The target was a protein of the "adenylate kinase and related kinases" family.

Target sequence: MADQPPLPEAKKRRYLVVGTSGAGKSTFAQALAAKLGARYIELDAFYWGESWQAVPHSQFESAVREASHGPCWVADGNYSAVRELLWSRATDVIWLNYGRATVFSRVFWRTVSRGLLRTRLSHGNRESLRMAFLSRDSILLWAYTTFEKNRHKFSQLREDPHYAHLQWHEFRQPRQARAFLLAVDEQDR

Starting minibinder sequence: MELYGISLEEYERRIESSKRYFRKQLKKFGFEPWIAAALANILSPGEQKEFVDWLARRREARRRQ

In silico complex, binder last:
């Protein structure tokens, strides 16, 4: 026990990766955990049962408490039910603050381009597309509303003195996240 | 990769089950299956539920008007 060298500074970090799923949050978090040799904590894996039934709170809290014990991990997700537990143990927050509209715009464009290259859309299909993307029930409106709410929430959490121990890394473009991963790899050499 | 508390196989089953349920729910709101499938591949299970709940609340609000 006494003969082991101390962990490198980069490997004594406990990262919270927050942001939208469409921003590549899970891909980034998994890549970071792999580069650090760290435990990857996927909160969705502990929280949801069949048909979106949340597991009992005590079961979720107990699983997260056990998973987040240790000097080095990467947690993917943000559930208020375990925020105090998880955020008090963390050292860093990585905020993927990309526009969710960017991801949905690429999916939307690919979908529309494919539809334009196939046979004509039926009336029902046109109405469904209008509802999905142009209505008051649209995924775009939901995404915009959710994006602004989450941006406001994380801005407030960043300013919260209770979590002042956290080092924040806000990436507004995917290339910044990729550059971060490269820097971690070089530090571990 | 190791998922603490469940196997990767079980995690994948839960993800696929969530996607199937999401597609079924969106069909009730009039979404075409290929649109619902595309959205299911972008959204996490939590986001899938949040979107469906948001849709339900908006339809309930319109019925009360």
């Amino acid at each position: 026990m006494a003969d082991q060298p101390p962990l490198p500074e980069a490997k004594k970090r406990r990262y919270l990766v927050v942001g939208t799923s469409g921003a590549g949050k899970s891909t980034f978090a998994q890549a970071l955990a792999a580069k650090l040799g760290a435990r990857y904590i996927e909160l969705d894996a502990f929280y949801w049962g069949e048909s979106w039934q949340a597991v009992p709170h005590s079961q979720f809290e107990s699983a997260v408490r056990e998973a987040s014990h240790g000097p080095c991990w990467v947690a993917d997700g943000n559930y208020s039910a375990v925020r105090e537990l998880l955020w008090s143990r963390a050292t860093d927050v990585i905020w993927l603050n990309y526009g969710r509209a960017t991801v949905f715009s690429r999916v939307f464009w690919r979908t529309v381009s494919r539809g334009l290259l196939r046979t004509r859309l039926s009336h029902g299909n046109r109405e469904s597309l209008r509802m999905a993307f142009l209505s008051r029930d649209s995924i775009l409106l939901w995404a915009y509303t959710t994006f602004e709410k989450n941006r406001h929430k994380f801005s407030q959490l960043r300013e919260d003195p209770h979590y002042a121990h956290l080092q924040w890394h806000e990436f507004r473009q995917p290339r910044q996240a990729r550059a971060f991963l490269l820097a971690v790899d070089e530090q571990d050499r | 990769m190791e998922l603490y508390g469940i196997s990767l196989e079980e995690y994948e089953r839960r993800i696929e089950s969530s996607k199937r349920y999401f597609r079924k729910q969106l069909k009730k709101f009039g979404f075409e299956p290929w649109i619902a499938a595309a959205l299911a591949n972008i959204l996490s299970p939590g986001e899938q539920k949040e979107f469906v709940d948001w849709l339900a609340r908006r339809r309930e609000a319109r019925r009360r008007q």

All structures and binding effects here were computed rather than measured, and they may be mistaken.

Provided the binder carried proline in place of Tyr4, its predicted hold on the target stayed about the same. In the binder's opening loop, the tyrosine had rested against target Arg39, Glu66 and Ala67. Proline kept Arg39 and Ala67 and traded Glu66 for Phe46, so a smaller ring apparently served about as well. The starting design remained the baseline.

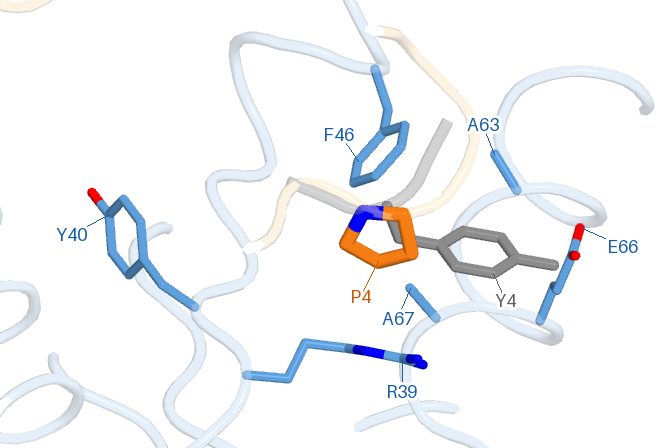
Proline in place of binder Tyr4, with the old side chain gray, the new one orange, and target Arg39, Phe46, Glu66 and Ala67 among the residues in blue. In every panel, a dashed line is a polar contact in that particular model; the text goes by what most predictions agree on, which may be fewer bonds.

With asparagine in place of Ser18, the binder was predicted to outperform the baseline by a wide margin. The serine, in the first helix, had hydrogen-bonded to target Trp52. Asparagine lay against that tryptophan and bonded to the backbone of target Gly49, Ser51 and Trp52. Its amide reaches farther than a hydroxyl and offers separate donor and acceptor groups, which probably suited the exposed backbone of this loop. This candidate became the baseline.

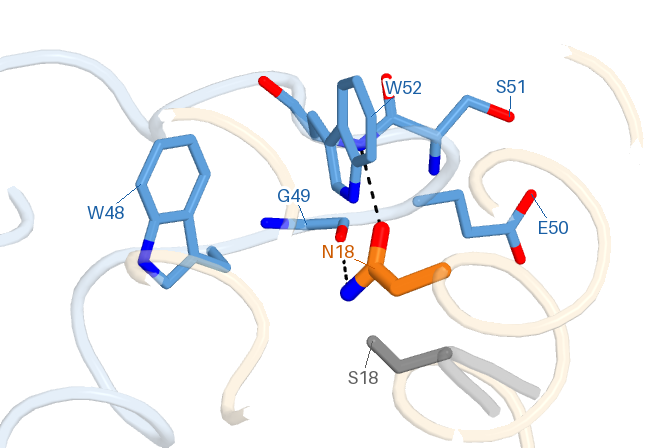
Asparagine in place of binder Ser18, beside the target loop from Trp48 to Trp52.

Under a pair of swaps, methionine in place of Phe22 and glutamate in place of Ile42, the binder's computed affinity moved upward. Methionine kept the first helix in contact with target Trp52. In the second helix, isoleucine had simply leaned on target Arg110, whereas glutamate added salt bridges to Arg110 and Arg114. Charge pairing was a plausible source of the gain, but neither swap was tried alone. Both were carried forward.

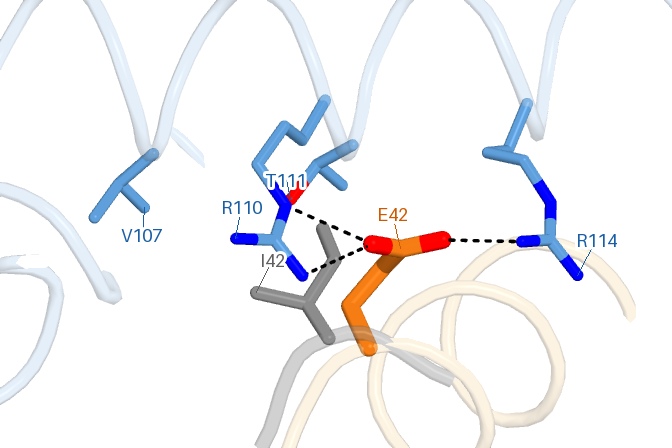
Glutamate in place of binder Ile42, near target Val107, Arg110, Thr111 and Arg114.

Here is what tryptophan in place of Gln48 and asparagine in place of Leu55 did to the binder: they lowered its predicted affinity sharply. Both positions lay in the third helix, where the glutamine had touched and hydrogen-bonded to target Trp52 and the leucine had met target Asp137. The candidate could not be placed reliably on the target, leaving no new contacts to interpret, and both swaps were dropped.

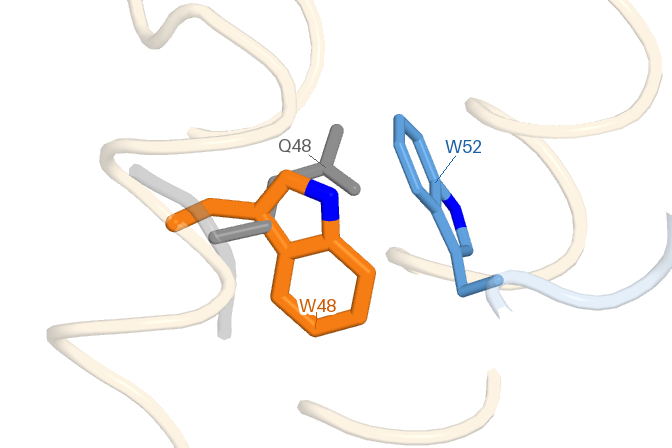
Tryptophan in place of binder Gln48, shown with target Trp52.

As a result of putting leucine in place of binder Ile6, modelled affinity hardly changed. This loop isoleucine had sat against target Phe46, while leucine only grazed target Ala45. The contact with Phe46 therefore seemed to contribute little, and the baseline was retained.

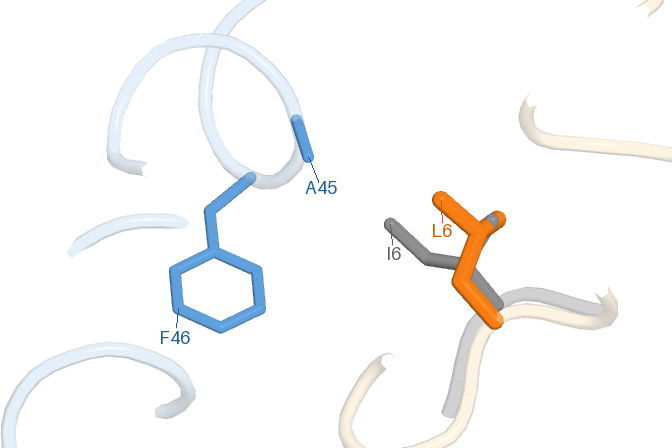
Leucine in place of binder Ile6, near target Ala45 and Phe46.

The annotation for aspartate in place of binder Asn41 was that it made little difference to predicted binding. The asparagine, in the second helix, had lacked a consistent partner. Aspartate reached target Arg114 and formed a salt bridge with target Arg118. Such a pair may barely repay the cost of drawing its charges away from water. The swap was not kept.

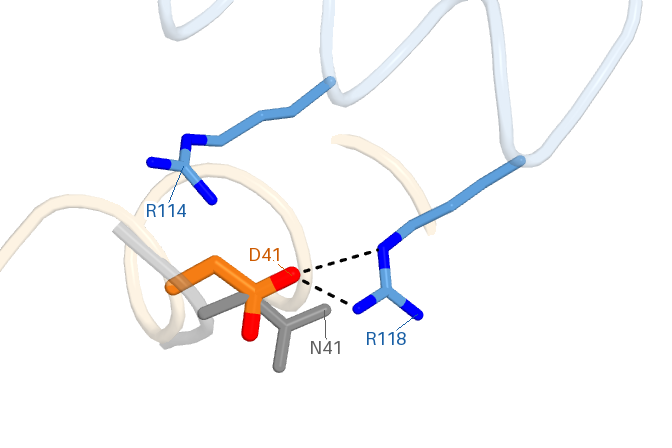
Aspartate in place of binder Asn41, with target Arg114 and Arg118.

When tryptophan in place of Gln48 was the only swap present, the binder's predicted hold loosened greatly. Again no dependable bound arrangement emerged, so this swap was sufficient for a large loss without the change at binder Leu55. The bulky indole probably could not fit where glutamine had hydrogen-bonded to target Trp52. Glutamine stayed in the baseline.

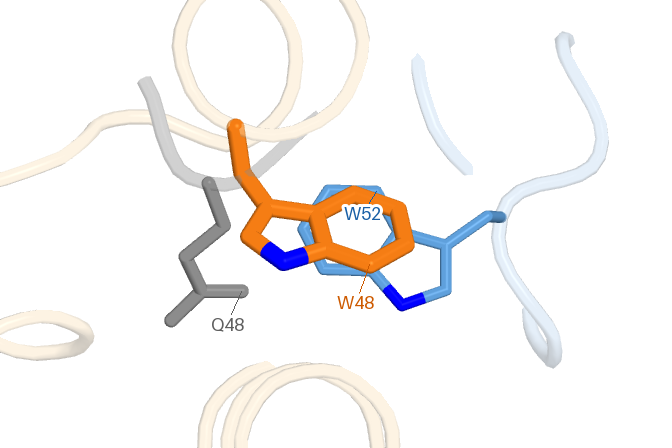
Tryptophan in place of binder Gln48 as a lone swap, shown with target Trp52.

With alanine in place of Phe31, the binder fell far short of the baseline in the predictions. From the loop between the first two helices, the phenylalanine had nestled against target Met131 and Ala132. The alanine candidate's position on the target was too uncertain to read. A methyl group may have been too small to fill that hydrophobic contact or to support the binder's own loop, and the swap was discarded.

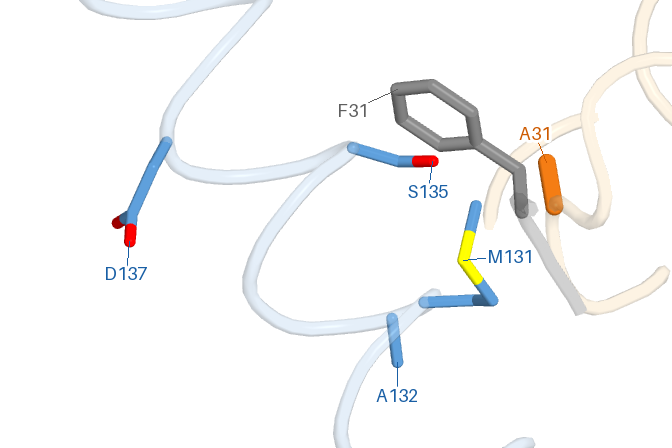
Alanine in place of binder Phe31, with target Met131, Ala132, Ser135 and Asp137.

Under a swap to glutamine in place of Met22, the binder's expected affinity moved steeply downward. Glutamine still touched target Trp52, but binder Gln48 lost its hydrogen bond to that residue and binder Ile35 parted from target Ala132. A new salt bridge from binder Glu47 to target Lys25 did not compensate. Since phenylalanine and methionine had both been tolerated, this side of Trp52 appeared to prefer a nonpolar neighbor. Methionine was retained.

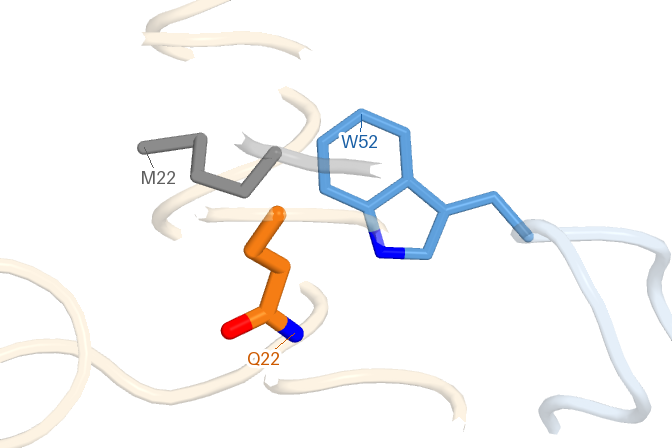
Glutamine in place of binder Met22, beside target Trp52.

What tryptophan in place of Glu2 and threonine in place of Lys49 did to the binder was lower its computed affinity. In the opening loop, tryptophan gave up a salt bridge to target Arg39 while still touching it, and gained contacts with target Phe46 and Ala67 and a backbone hydrogen bond with target Tyr40. Binder Tyr4 meanwhile lost Arg39 and Ala67. In the third helix, threonine met target Trp48 and Trp52, as lysine had. The loss could not be assigned to either swap, and neither was kept.

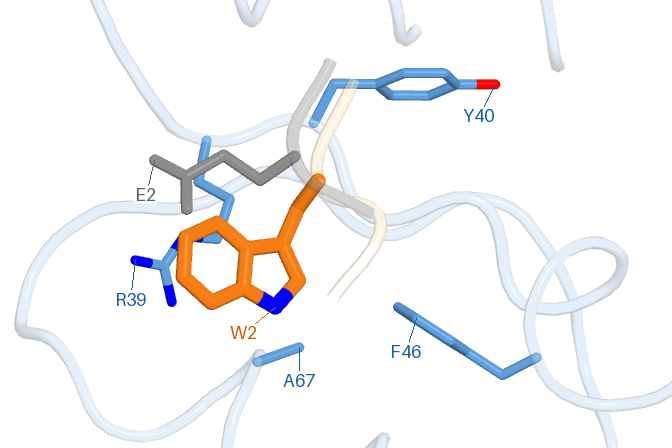
Tryptophan in place of binder Glu2, near target Arg39, Tyr40, Phe46 and Ala67.

As a result of arginine in place of Glu47 and serine in place of Lys49, both in the binder's third helix, predicted affinity decreased. Arginine preserved the contacts with target Ser21 and Trp142, but serine kept only target Trp52 and lost Trp48. Both candidates lacking Lys49 had now fared worse, hinting that its long chain suited these aromatic rings, although the charge reversal at binder position 47 could also have mattered. The baseline stood.

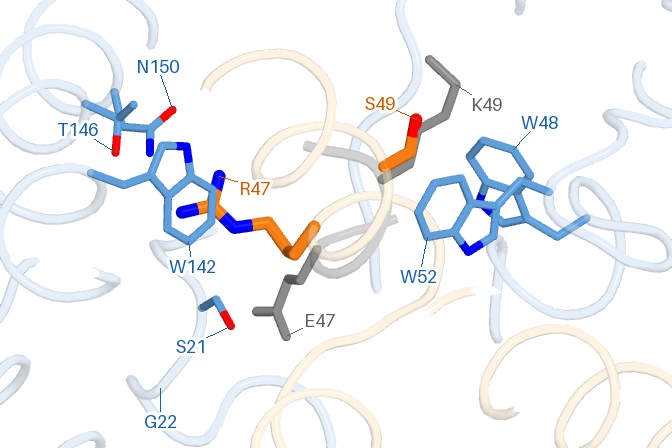
Arginine in place of binder Glu47 and serine in place of binder Lys49, with target residues including Ser21, Trp48, Trp52 and Trp142.

For phenylalanine in place of Glu2 together with histidine in place of Phe31, the binder's annotation was much weaker predicted binding. The new phenylalanine lost the salt bridge to target Arg39 and found no lasting partner. Histidine stayed against target Met131 and Ala132 and added a hydrogen bond to the backbone of target Asp137, while binder Ser17 lost its contacts with target Glu50 and Ser51. A more polar ring may have suited the hydrophobic patch poorly, though this candidate alone could not separate the swaps. It was set aside.

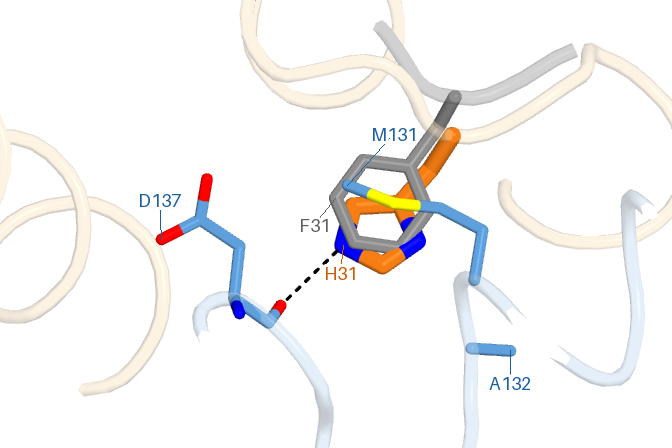
Histidine in place of binder Phe31, with target Met131, Ala132 and Asp137.

Once serine was present in place of Pro45, the binder's modelled hold loosened. Both residues touched target Trp48 from the start of the third helix, but binder Arg14 lost contact with target Gly49, and binder Ser17 lost its bond to the backbone of target Ser51. Proline's rigidity may have helped align the binder with this target loop. The proline stayed.

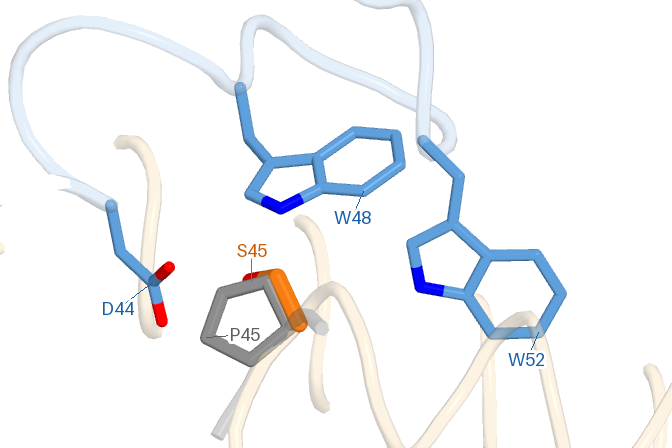
Serine in place of binder Pro45, near target Asp44, Trp48 and Trp52.

With only phenylalanine in place of Glu2, the binder roughly matched the baseline in predicted affinity. The ring made no persistent target contact, and losing the salt bridge to target Arg39 cost little. This pointed to histidine at binder position 31 as the likely cause of the earlier pair's large loss. The baseline was unchanged.

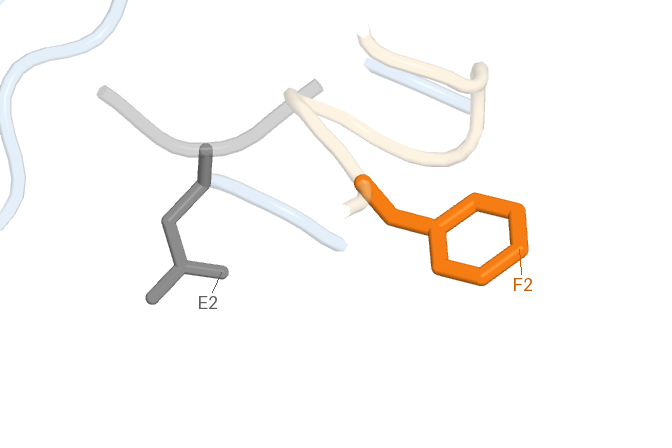
Phenylalanine in place of binder Glu2, with the old binder laid onto the new pose and no target residue close enough to draw.

Under a swap to phenylalanine in place of Trp54, the binder's predicted affinity rose. In the third helix, the smaller ring kept target Leu141 and Trp142 and no longer touched target Asp137. Elsewhere, binder Phe31 shifted from target Met131 and Ala132 to Ser135, and binder Trp34 exchanged a hydrogen bond to target Asn125 for contacts with target Val112 and Leu116. The gain may have come from this resettling as much as from the local fit. The swap was kept.

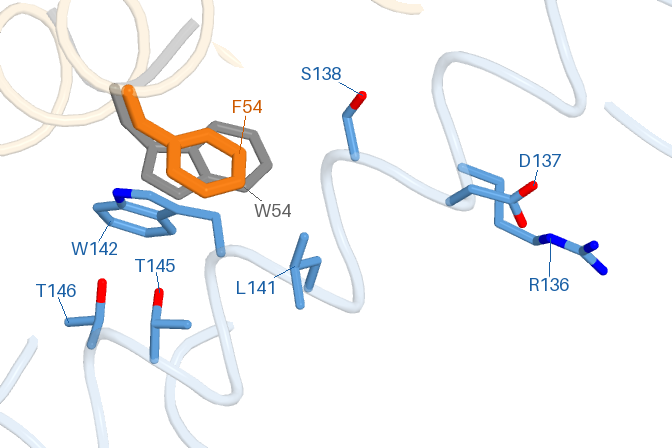
Phenylalanine in place of binder Trp54, with target residues including Asp137, Leu141 and Trp142.

That candidate was the best overall, combining Asn18, Met22, Glu42 and Phe54. It had a confidently modelled interface and was predicted to bind far better than the starting design.

Final sequence: MELYGISLEEYERRIESNKRYMRKQLKKFGFEPWIAAALANELSPGEQKEFVDFLARRREARRRQ

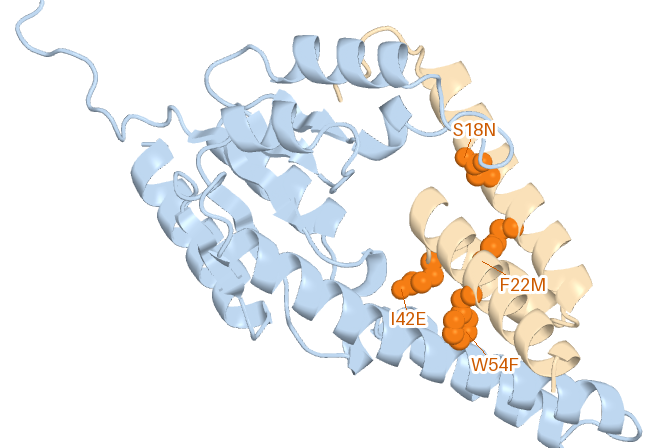
The whole final complex, with the target pale blue, the binder pale orange and the side chains that differ from the start as orange spheres.

The predictions favored a binder that enclosed the target's Trp52 loop, with amides at binder positions 18 and 48 for hydrogen bonding, a nonpolar side chain at 22, proline at 45 and, less certainly, lysine at 49. They also favored phenylalanine at binder position 31, and phenylalanine over tryptophan at 54, against target Leu141 and Trp142. The case for binder Glu42 was less clear: it arrived with another swap, and in the final complex it met target Phe104, Ser105 and Phe108 instead of the arginines. Lone swaps at binder positions 2, 4, 6 and 41 mattered little, even when they made or broke a salt bridge. The changes to avoid, by these predictions, were a bulky ring at 48, a polar side chain at 22, a small or polar one at 31, and serine at 45.